The target was a cupin domain-containing protein from Nocardioides, and the sequence used may represent just one domain of it. The binding site lay across several β-strands and their neighbouring loops.

Target sequence: MTTTDLNGDLTWIEHTVSGSDKPTRMVMLHASAERNTRTVLVEFPPSWTRDAVGHQPSGEEMVILAGSLSISGHTAPAGSYLLVEPRATRSATSVEDGTRALVWFSGPGGGWTDGSAEDAGAITTGPVEVGLSRAPSDRMPGSVSVHIDLAEQTFPTDVDVLWTDHGRWAHVASGDVVPGLTGTAVVRHWG

The binder was a 64-residue minibinder that met this surface with an N-terminal loop, two helices and the loop between them.

Starting sequence: KTIVLTIKDVKDLIETNGEEDDFLFDTLSPLINILKPKDEEDKKRKEEAKETIRKIKEKRKKKQ

Co-folded model of the target and the binder:
Amino acid sequence: MTTTDLNGDLTWIEHTVSGSDKPTRMVMLHASAERNTRTVLVEFPPSWTRDAVGHQPSGEEMVILAGSLSISGHTAPAGSYLLVEPRATRSATSVEDGTRALVWFSGPGGGWTDGSAEDAGAITTGPVEVGLSRAPSDRMPGSVSVHIDLAEQTFPTDVDVLWTDHGRWAHVASGDVVPGLTGTAVVRHWG
Amino acid sequence: KTIVLTIKDVKDLIETNGEEDDFLFDTLSPLINILKPKDEEDKKRKEEAKETIRKIKEKRKKKQ
Repeated sequence: MTTTDLNGDLTWIEHTVSGSDKPTRMVMLHASAERNTRTVLVEFPPSWTRDAVGHQPSGEEMVILAGSLSISGHTAPAGSYLLVEPRATRSATSVEDGTRALVWFSGPGGGWTDGSAEDAGAITTGPVEVGLSRAPSDRMPGSVSVHIDLAEQTFPTDVDVLWTDHGRWAHVASGDVVPGLTGTAVVRHWG
Repeated sequence: KTIVLTIKDVKDLIETNGEEDDFLFDTLSPLINILKPKDEEDKKRKEEAKETIRKIKEKRKKKQ
């Protein structure tokens, strides 16, 4: 089992998010064709903004690794978890210089629609710490949990594990061994 | 450089979801040109993926 060093020599691409002012840099860490989900490491350029007001059909979750991201009046500094539910109204999005985030996409990307949806989801944020969790729901399948000194173990579903103190990440298939590393681990359970 | 997605992964994702998922298509399409094939089978996969990308781009233009 091999983990990925998020500060290592990775394969970057550029992508301009619809309605934003300039491209971001991304590493496509993992993708599932079956679920149509992705894990992406994102680096924002200085003074990046997305002034467009709109929504997307799929949810996004992220951990802010460096800097700070503001969206729709919420501010998520480094060490924060941010949840953008399906069709949540996204507005006034900006970052501090040096912002990096690990992003989990829970369905098809894109599909931007201007304005607000009648069935709009919520945006929530909070510090990554033991006690933080997100339960599965009709809007957001899978779950998230946070652990200290996550023991070497297996999970009954595919998981992503982000070791924030080490800047390391792994995608681990159901039944395969997740290594035990010290520090804070954020686990995204895909099933 | 650490390669997290393989040419096979990118090809399969574009073939399965590339037509309906614009974000996936736009982010994975440029990656196929960056990834180095490890053998002749990967070279074939890379060329097939490029052809699929071309066909999807043509379909998107006709819809717009």

All structures and binding changes described here were predicted by a computational model, not observed in experiments. Each trial made one or more swaps in the best design so far, called the template, and was judged against it.

## Trial 1: K1Q

Binder Lys1, at the tip of the N-terminal loop, rested against target Asp9. The model suggested that K1Q left affinity about where it was, so the template was unchanged. The glutamine lay against target Met1 instead. At this stage, a positive side chain beside Asp9 seemed dispensable.

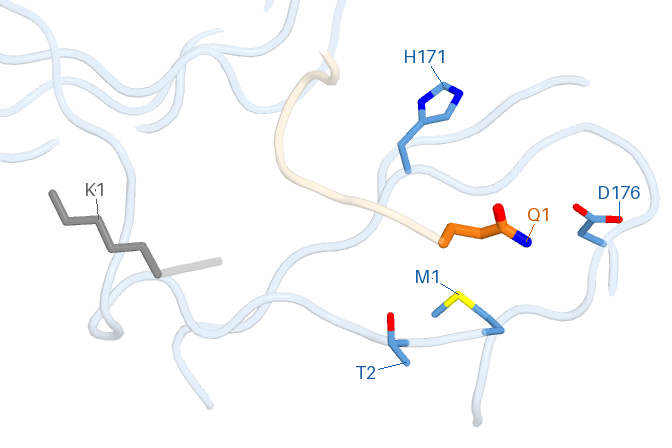
K1Q near target Met1, Thr2, His171 and Asp176, with the old binder laid onto the new pose, the old side chain gray, the new one orange and target residues blue. In every panel, a dashed line is a polar contact in that particular model; only those that persist from model to model count as bonds in the text.

## Trial 2: T2W

Binder Thr2 was hydrogen-bonded to target Asp9, backbone to backbone. T2W appeared detrimental to predicted binding and was dropped. The tryptophan found no lasting contact with the target. Although a backbone bond uses no side-chain atoms, a bulky ring may have kept the loop from lying close enough to form it.

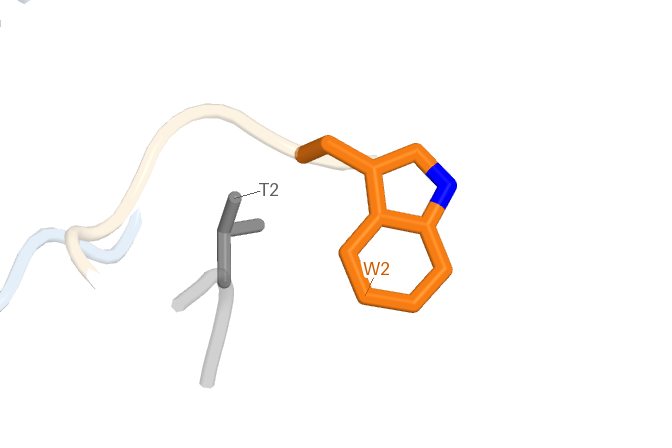
T2W, with the old binder laid onto the new pose and no target residue near enough to draw.

## Trial 3: I34K

Ile34, in the binder's second helix, only grazed target Thr11, Trp12 and Ile13. Due to I34K, the modelled interaction was reinforced, and this variant became the template. The lysine lay against Thr11 and hydrogen-bonded to the Trp12 backbone, while binder Thr2 gained contact with target Leu10. A long side chain with a polar tip probably suited this exposed backbone better than isoleucine did.

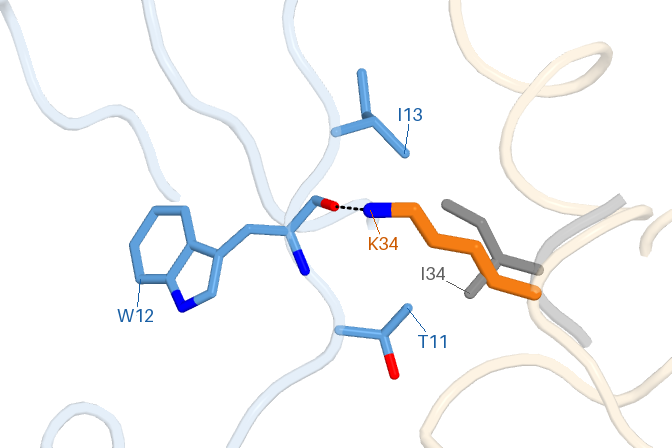
I34K beside target Thr11, Trp12 and Ile13.

## Trial 4: K1S

Binder Lys1 still leaned on target Asp9 in the new template. On the prediction, I'd call K1S a loser for binding, and it was not kept. Serine merely brushed target Asp9 and Thr11, and binder Thr2 lost target Leu10. Since glutamine had been tolerated earlier, lost length was a likelier cause than lost charge.

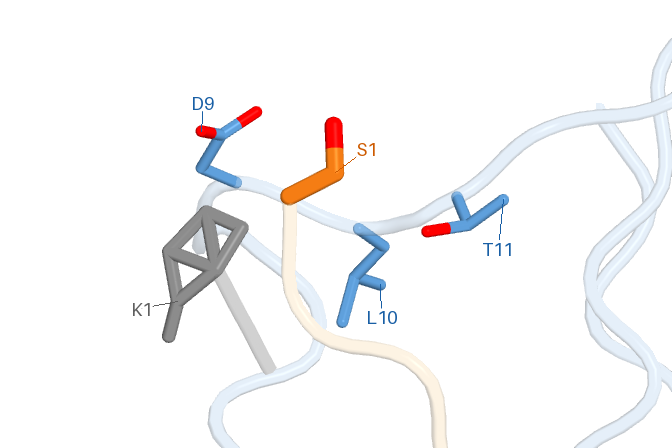
K1S beside target Asp9, Leu10 and Thr11.

## Trial 5: T27V

Thr27, in the binder's second helix, sat against target Ile13 and His15. The model suggested that T27V left affinity higher than before, and the swap joined the template. Valine touched target His15 and Met28, and binder Leu24 also reached Met28. Meanwhile, binder Val4 lost target Trp169, and binder Asp21 lost its hydrogen bonds to target Asn36 and Gly109. Valine resembles threonine with a methyl in place of the hydroxyl, which probably suited this largely nonpolar patch.

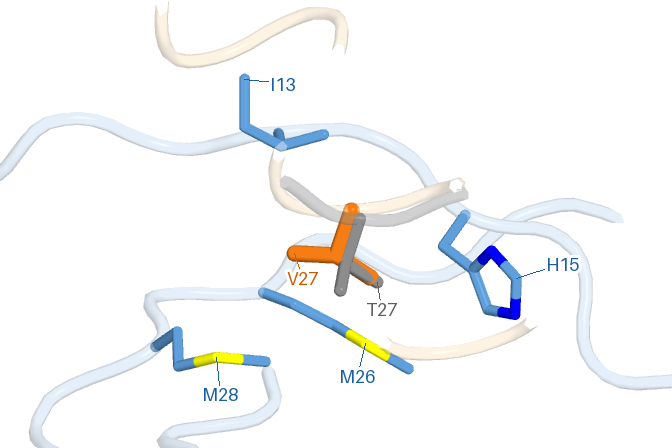
T27V among target Ile13, His15, Met26 and Met28.

## Trial 6: N17M/D21N

Asn17, in the binder's first helix, hydrogen-bonded to the backbone of target Ala33 and touched Asn36. Binder Asp21, in the following loop, formed a salt bridge with target Arg38 and rested on Pro108. N17M/D21N appeared severely detrimental to predicted binding and was discarded. The model could not place the binder reliably, so no new contacts could be read. Removing a hydrogen-bonding group and a charge together may have unmoored this region.

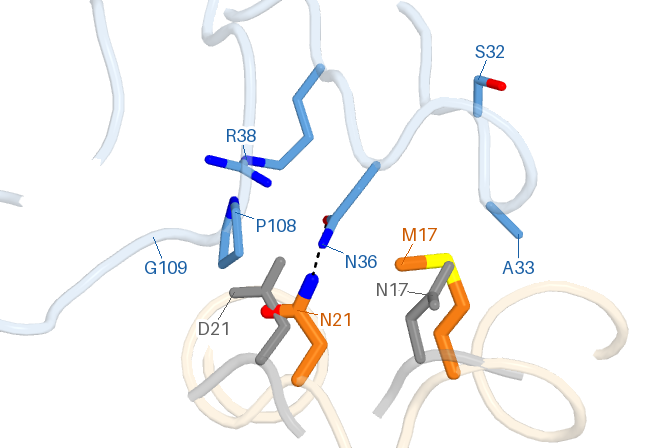
N17M/D21N with target Ser32, Ala33, Asn36, Arg38, Pro108 and Gly109.

## Trial 7: V27W/L31P

Along the binder's second helix, Val27 touched target His15 and Met28, and Leu31 touched target Thr11 and Ile13. Due to V27W/L31P, the computed interaction was badly undermined, and the template stood. Tryptophan spread over target Ile13, His15, Met26, Met28 and Val40, while proline kept only Ile13. The binder shifted, and its N-terminus let go of target Asp9 and Leu10. The large ring may have displaced the helix, or proline may have distorted it; the trial could not separate these effects.

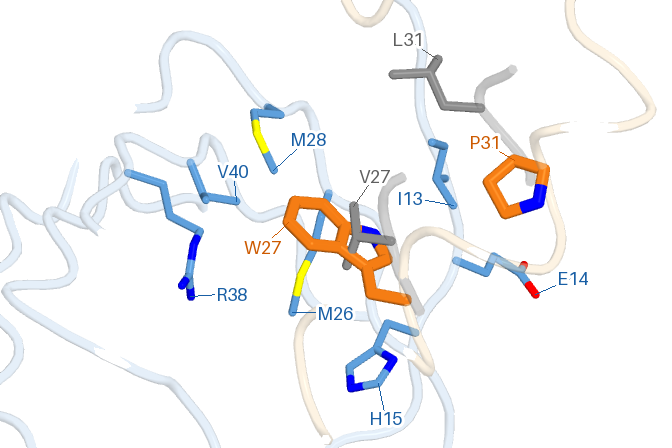
V27W/L31P with target residues including Ile13, His15, Met26, Met28 and Val40.

## Trial 8: I3S/L13N

Binder Ile3, in the N-terminal loop, had no stable partner on the target, while binder Leu13, in the first helix, lay against target Ala31 and Ala33. I'd call I3S/L13N a predicted winner for binding, and both swaps entered the template. Asn13 stayed against those alanines and hydrogen-bonded to their backbones. Ser3 only skimmed target Thr11, but binder Lys1 and Thr2 gained backbone hydrogen bonds to target Asp9 and Thr11, respectively. Binder Thr2 lost target Leu10, and binder Leu31 lost Thr11. The added hydrogen bonding plausibly explained the gain, though neither swap was tested alone.

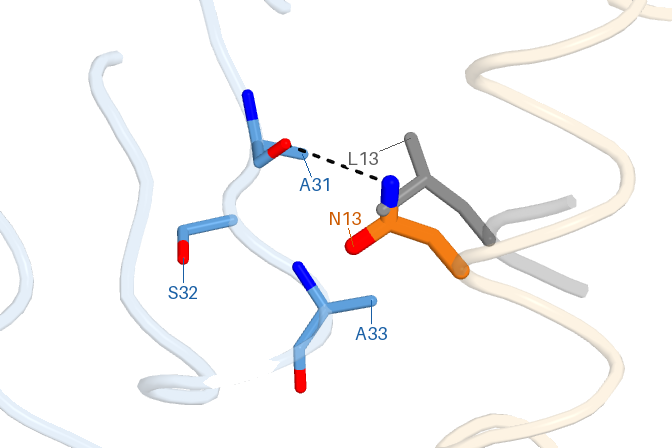
L13N beside target Ala31, Ser32 and Ala33.

## Trial 9: F23Q/K34H

Phe23, in the binder's second helix, nestled among target His15, Met26, Arg38, Val40, Phe105 and Gly109. Binder Lys34 touched target Thr11 and Ile13 and bonded to the Trp12 backbone. The model suggested that F23Q/K34H left affinity roughly unchanged, and the pair was not adopted. Glutamine retained only Gly109, and histidine only Thr11. The contacts did not explain why so much could be lost so cheaply.

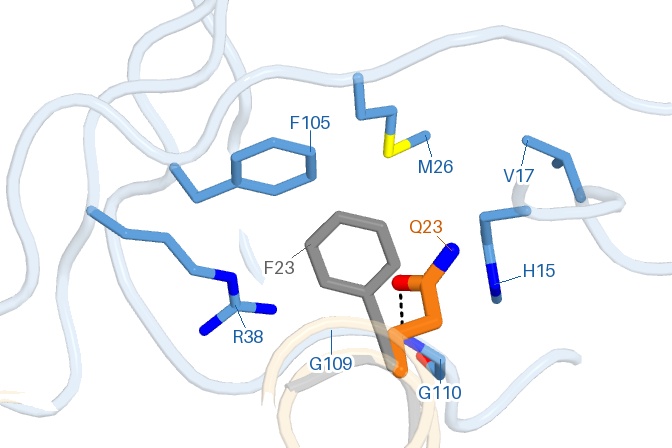
F23Q with target residues including His15, Met26, Arg38, Phe105 and Gly109.

## Trial 10: L5F/F23L

Leu5, in the binder's N-terminal loop, touched target Met28 and His30, while binder Phe23 covered the patch around target Met26 and Phe105. L5F/F23L appeared harmful to modelled binding and was set aside. Phe5 extended along the target from Met28 to Ala31, and Leu23 kept just target His15, Met26 and Phe105. Binder Asp26 gained a hydrogen bond to His15, but binder Thr2 and Lys34 lost bonds to the backbones of target Thr11 and Trp12. Since the previous trial had tolerated losing Phe23, crowding by Phe5 was a reasonable but unproven suspect.

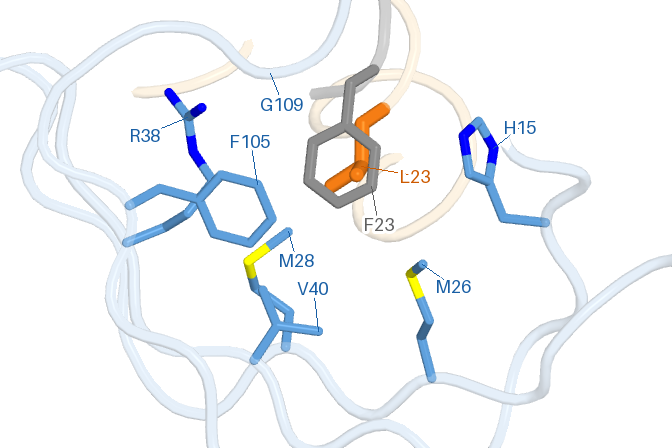
F23L with target residues including His15, Met26, Arg38, Val40 and Phe105.

## Trial 11: N17M

Binder Asn17, which bonded to the backbone of target Ala33 and touched Asn36, was now swapped alone. Due to N17M, the predicted interaction was weakened, so asparagine stayed. Methionine still touched Asn36 but could not make the hydrogen bond, which was the likely cost. Binder Val27 also lost target Ile13. The steeper fall in trial 6 hinted that D21N had done further harm, although the templates differed.

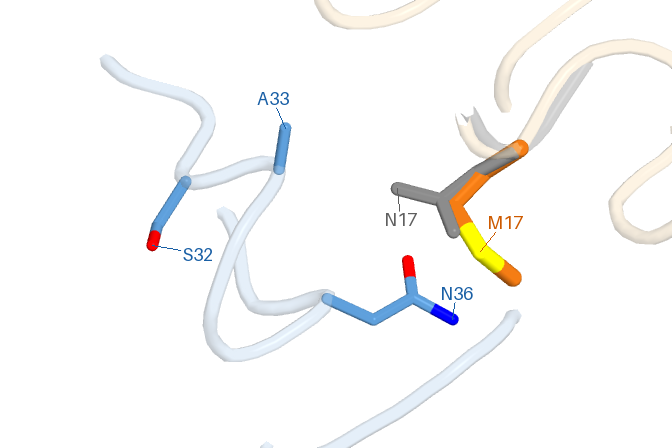
N17M beside target Ser32, Ala33 and Asn36.

## Trial 12: L5F/L28F

Binder Leu5 and Leu28, the latter in the second helix, both pressed on target Met28, and Leu5 also met target His30. I'd call L5F/L28F a heavy loser for computed binding, and it was rejected. Both rings kept Met28 and reached target Ala31, with Phe5 also touching Leu29 and His30. However, binder Lys1, Thr2 and Asn13 lost hydrogen bonds to target Asp9, Thr11 and Ala31, respectively. The combined bulk may have pried these polar partners apart.

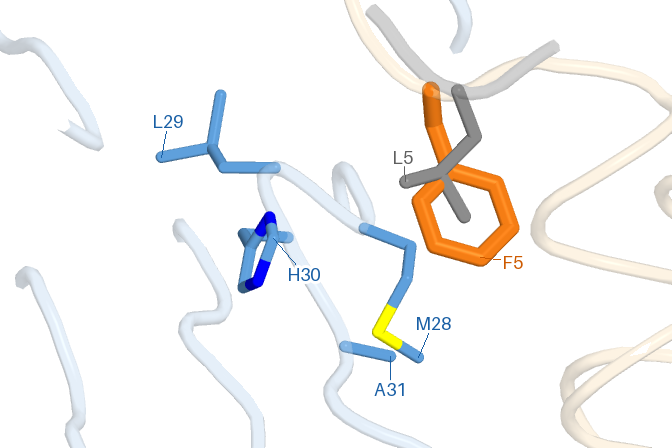
L5F beside target Met28, Leu29, His30 and Ala31.

## Trial 13: T2N

The backbone of binder Thr2 by now hydrogen-bonded to target Asp9 and Thr11. The model suggested that T2N left affinity much as it was, and threonine was retained. Asparagine kept the bonds to Thr11 but not to Asp9, while binder Leu31 regained Thr11. Unlike tryptophan, a modest polar side chain apparently let the loop stay in place.

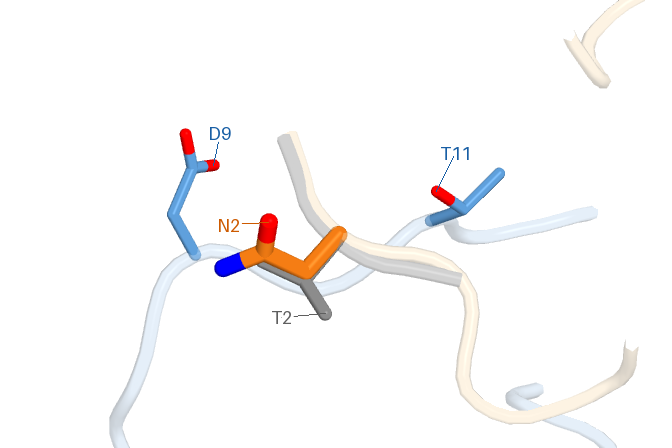
T2N beside target Asp9 and Thr11.

## Trial 14: T16K

Thr16, in the binder's first helix, rested on target Ala33. T16K appeared inconsequential for predicted binding and was not carried forward. Lysine made the same contact, so its extra length and charge probably pointed toward solvent.

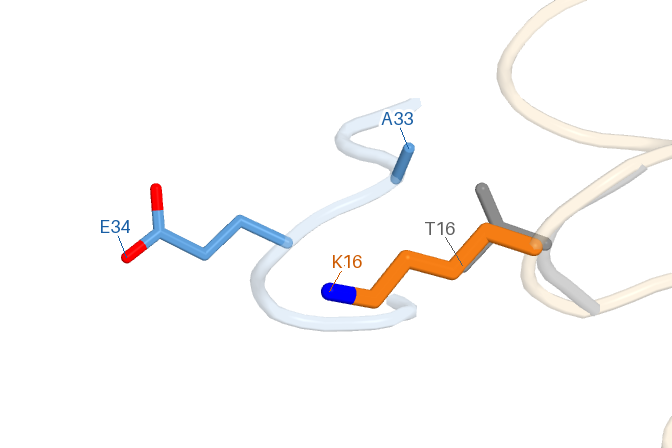
T16K near target Ala33 and Glu34.

## Trial 15: V4W

Val4, in the binder's N-terminal loop, lay against target Leu29. Due to V4W, the modelled interaction was undermined, and valine stayed. Tryptophan turned to target Leu10 and Thr11, while binder Ser3 bonded to target Thr4 and touched Trp169. Binder Lys1 and Thr2 both lost their hold on target Asp9. The ring seemed to have rerouted the loop, giving up more than the new contacts repaid.

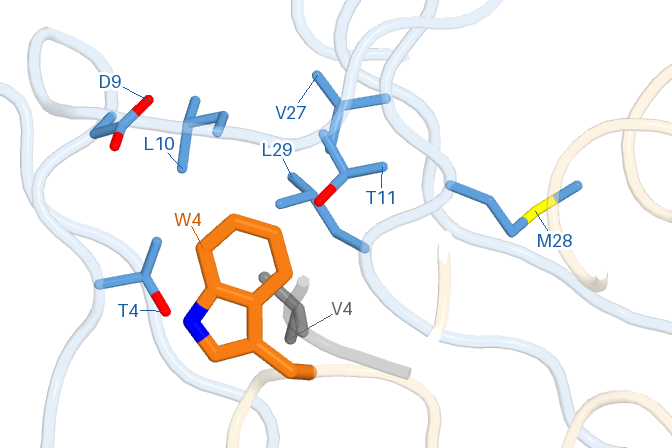
V4W with target residues including Thr4, Asp9, Leu10, Thr11 and Leu29.

## Trial 16: V27M

Binder Val27 sat among target Ile13, His15 and Met28. I'd call V27M neutral for predicted binding, and the template held. Methionine kept those partners and added target Met26. The patch apparently had room for a flexible nonpolar chain, but valine may already have supplied most of the available benefit.

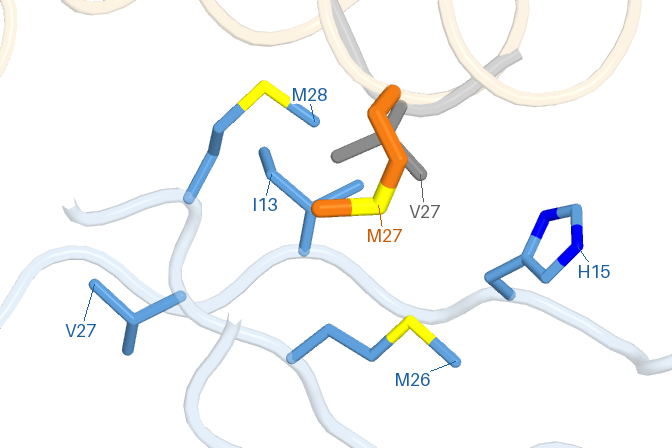
V27M among target Ile13, His15, Met26, Val27 and Met28.

## Trial 17: K1H/L28R

Binder Lys1 touched target Asp9 and made a backbone hydrogen bond to it, while binder Leu28 rested on target Met28. The model suggested that K1H/L28R left affinity far lower than before, and neither swap was kept. No dependable bound arrangement emerged. Forcing a charged arginine against nonpolar Met28 was a plausible cause, but the histidine could not be cleared of blame.

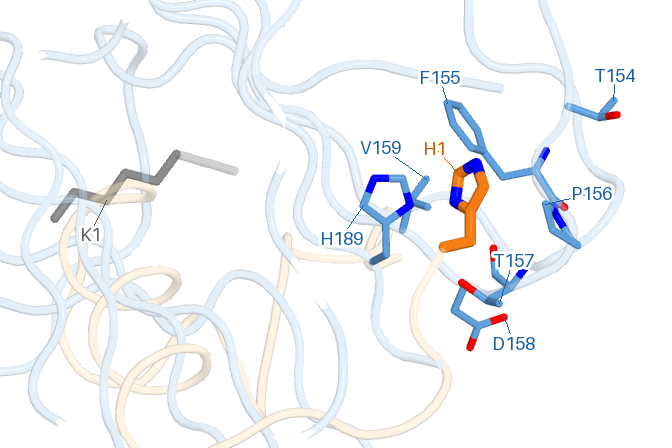
K1H, with the variant laid onto the earlier design's pose, near target Thr154 through Val159 and His189.

## The resulting design and what the target wanted

The best design came from trial 8 and carried I3S/L13N/T27V/I34K. It was predicted to bind far better than the starting design, with a confidently modelled interface.

Final sequence: KTSVLTIKDVKDNIETNGEEDDFLFDVLSPLINKLKPKDEEDKKRKEEAKETIRKIKEKRKKKQ

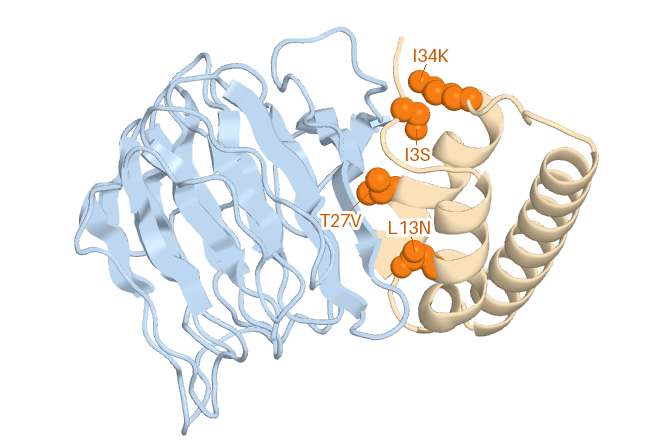
The whole final complex, with the target pale blue, the binder pale orange and the side chains changed from the start as orange spheres.

The predictions favored a nonpolar centre of moderate bulk, with binder Leu5, Leu24, Val27, Leu28 and Leu31 covering the area around target Ile13 and Met28. At binder position 27, valine beat threonine, and methionine did about as well as valine. Binder Phe23 made broad contact but was not shown to be essential.

Around that centre, the model favored polar side chains able to reach the target's backbone: binder Asn13 and Asn17 in the region of target Ala31 and Ala33, and binder Lys34 at target Trp12, although histidine was tolerated at position 34 in a paired swap. The acidic binder Asp21, facing target Arg38, also looked worth keeping. The binder's N-terminal backbone lay along target Asp9 and Thr11, and fared best with a long polar residue at position 1, a modest polar one at 2 and valine at 4.

The predictions argued against tryptophan at binder positions 2 and 4, serine at 1 and methionine at 17. On the weaker evidence of paired swaps, they also discouraged aromatic bulk at 5, 27 and 28, arginine at 28 and proline at 31. Larger side chains often touched more of this target, but when hydrogen bonds along the binder's N-terminal loop were lost in exchange, predicted binding fell.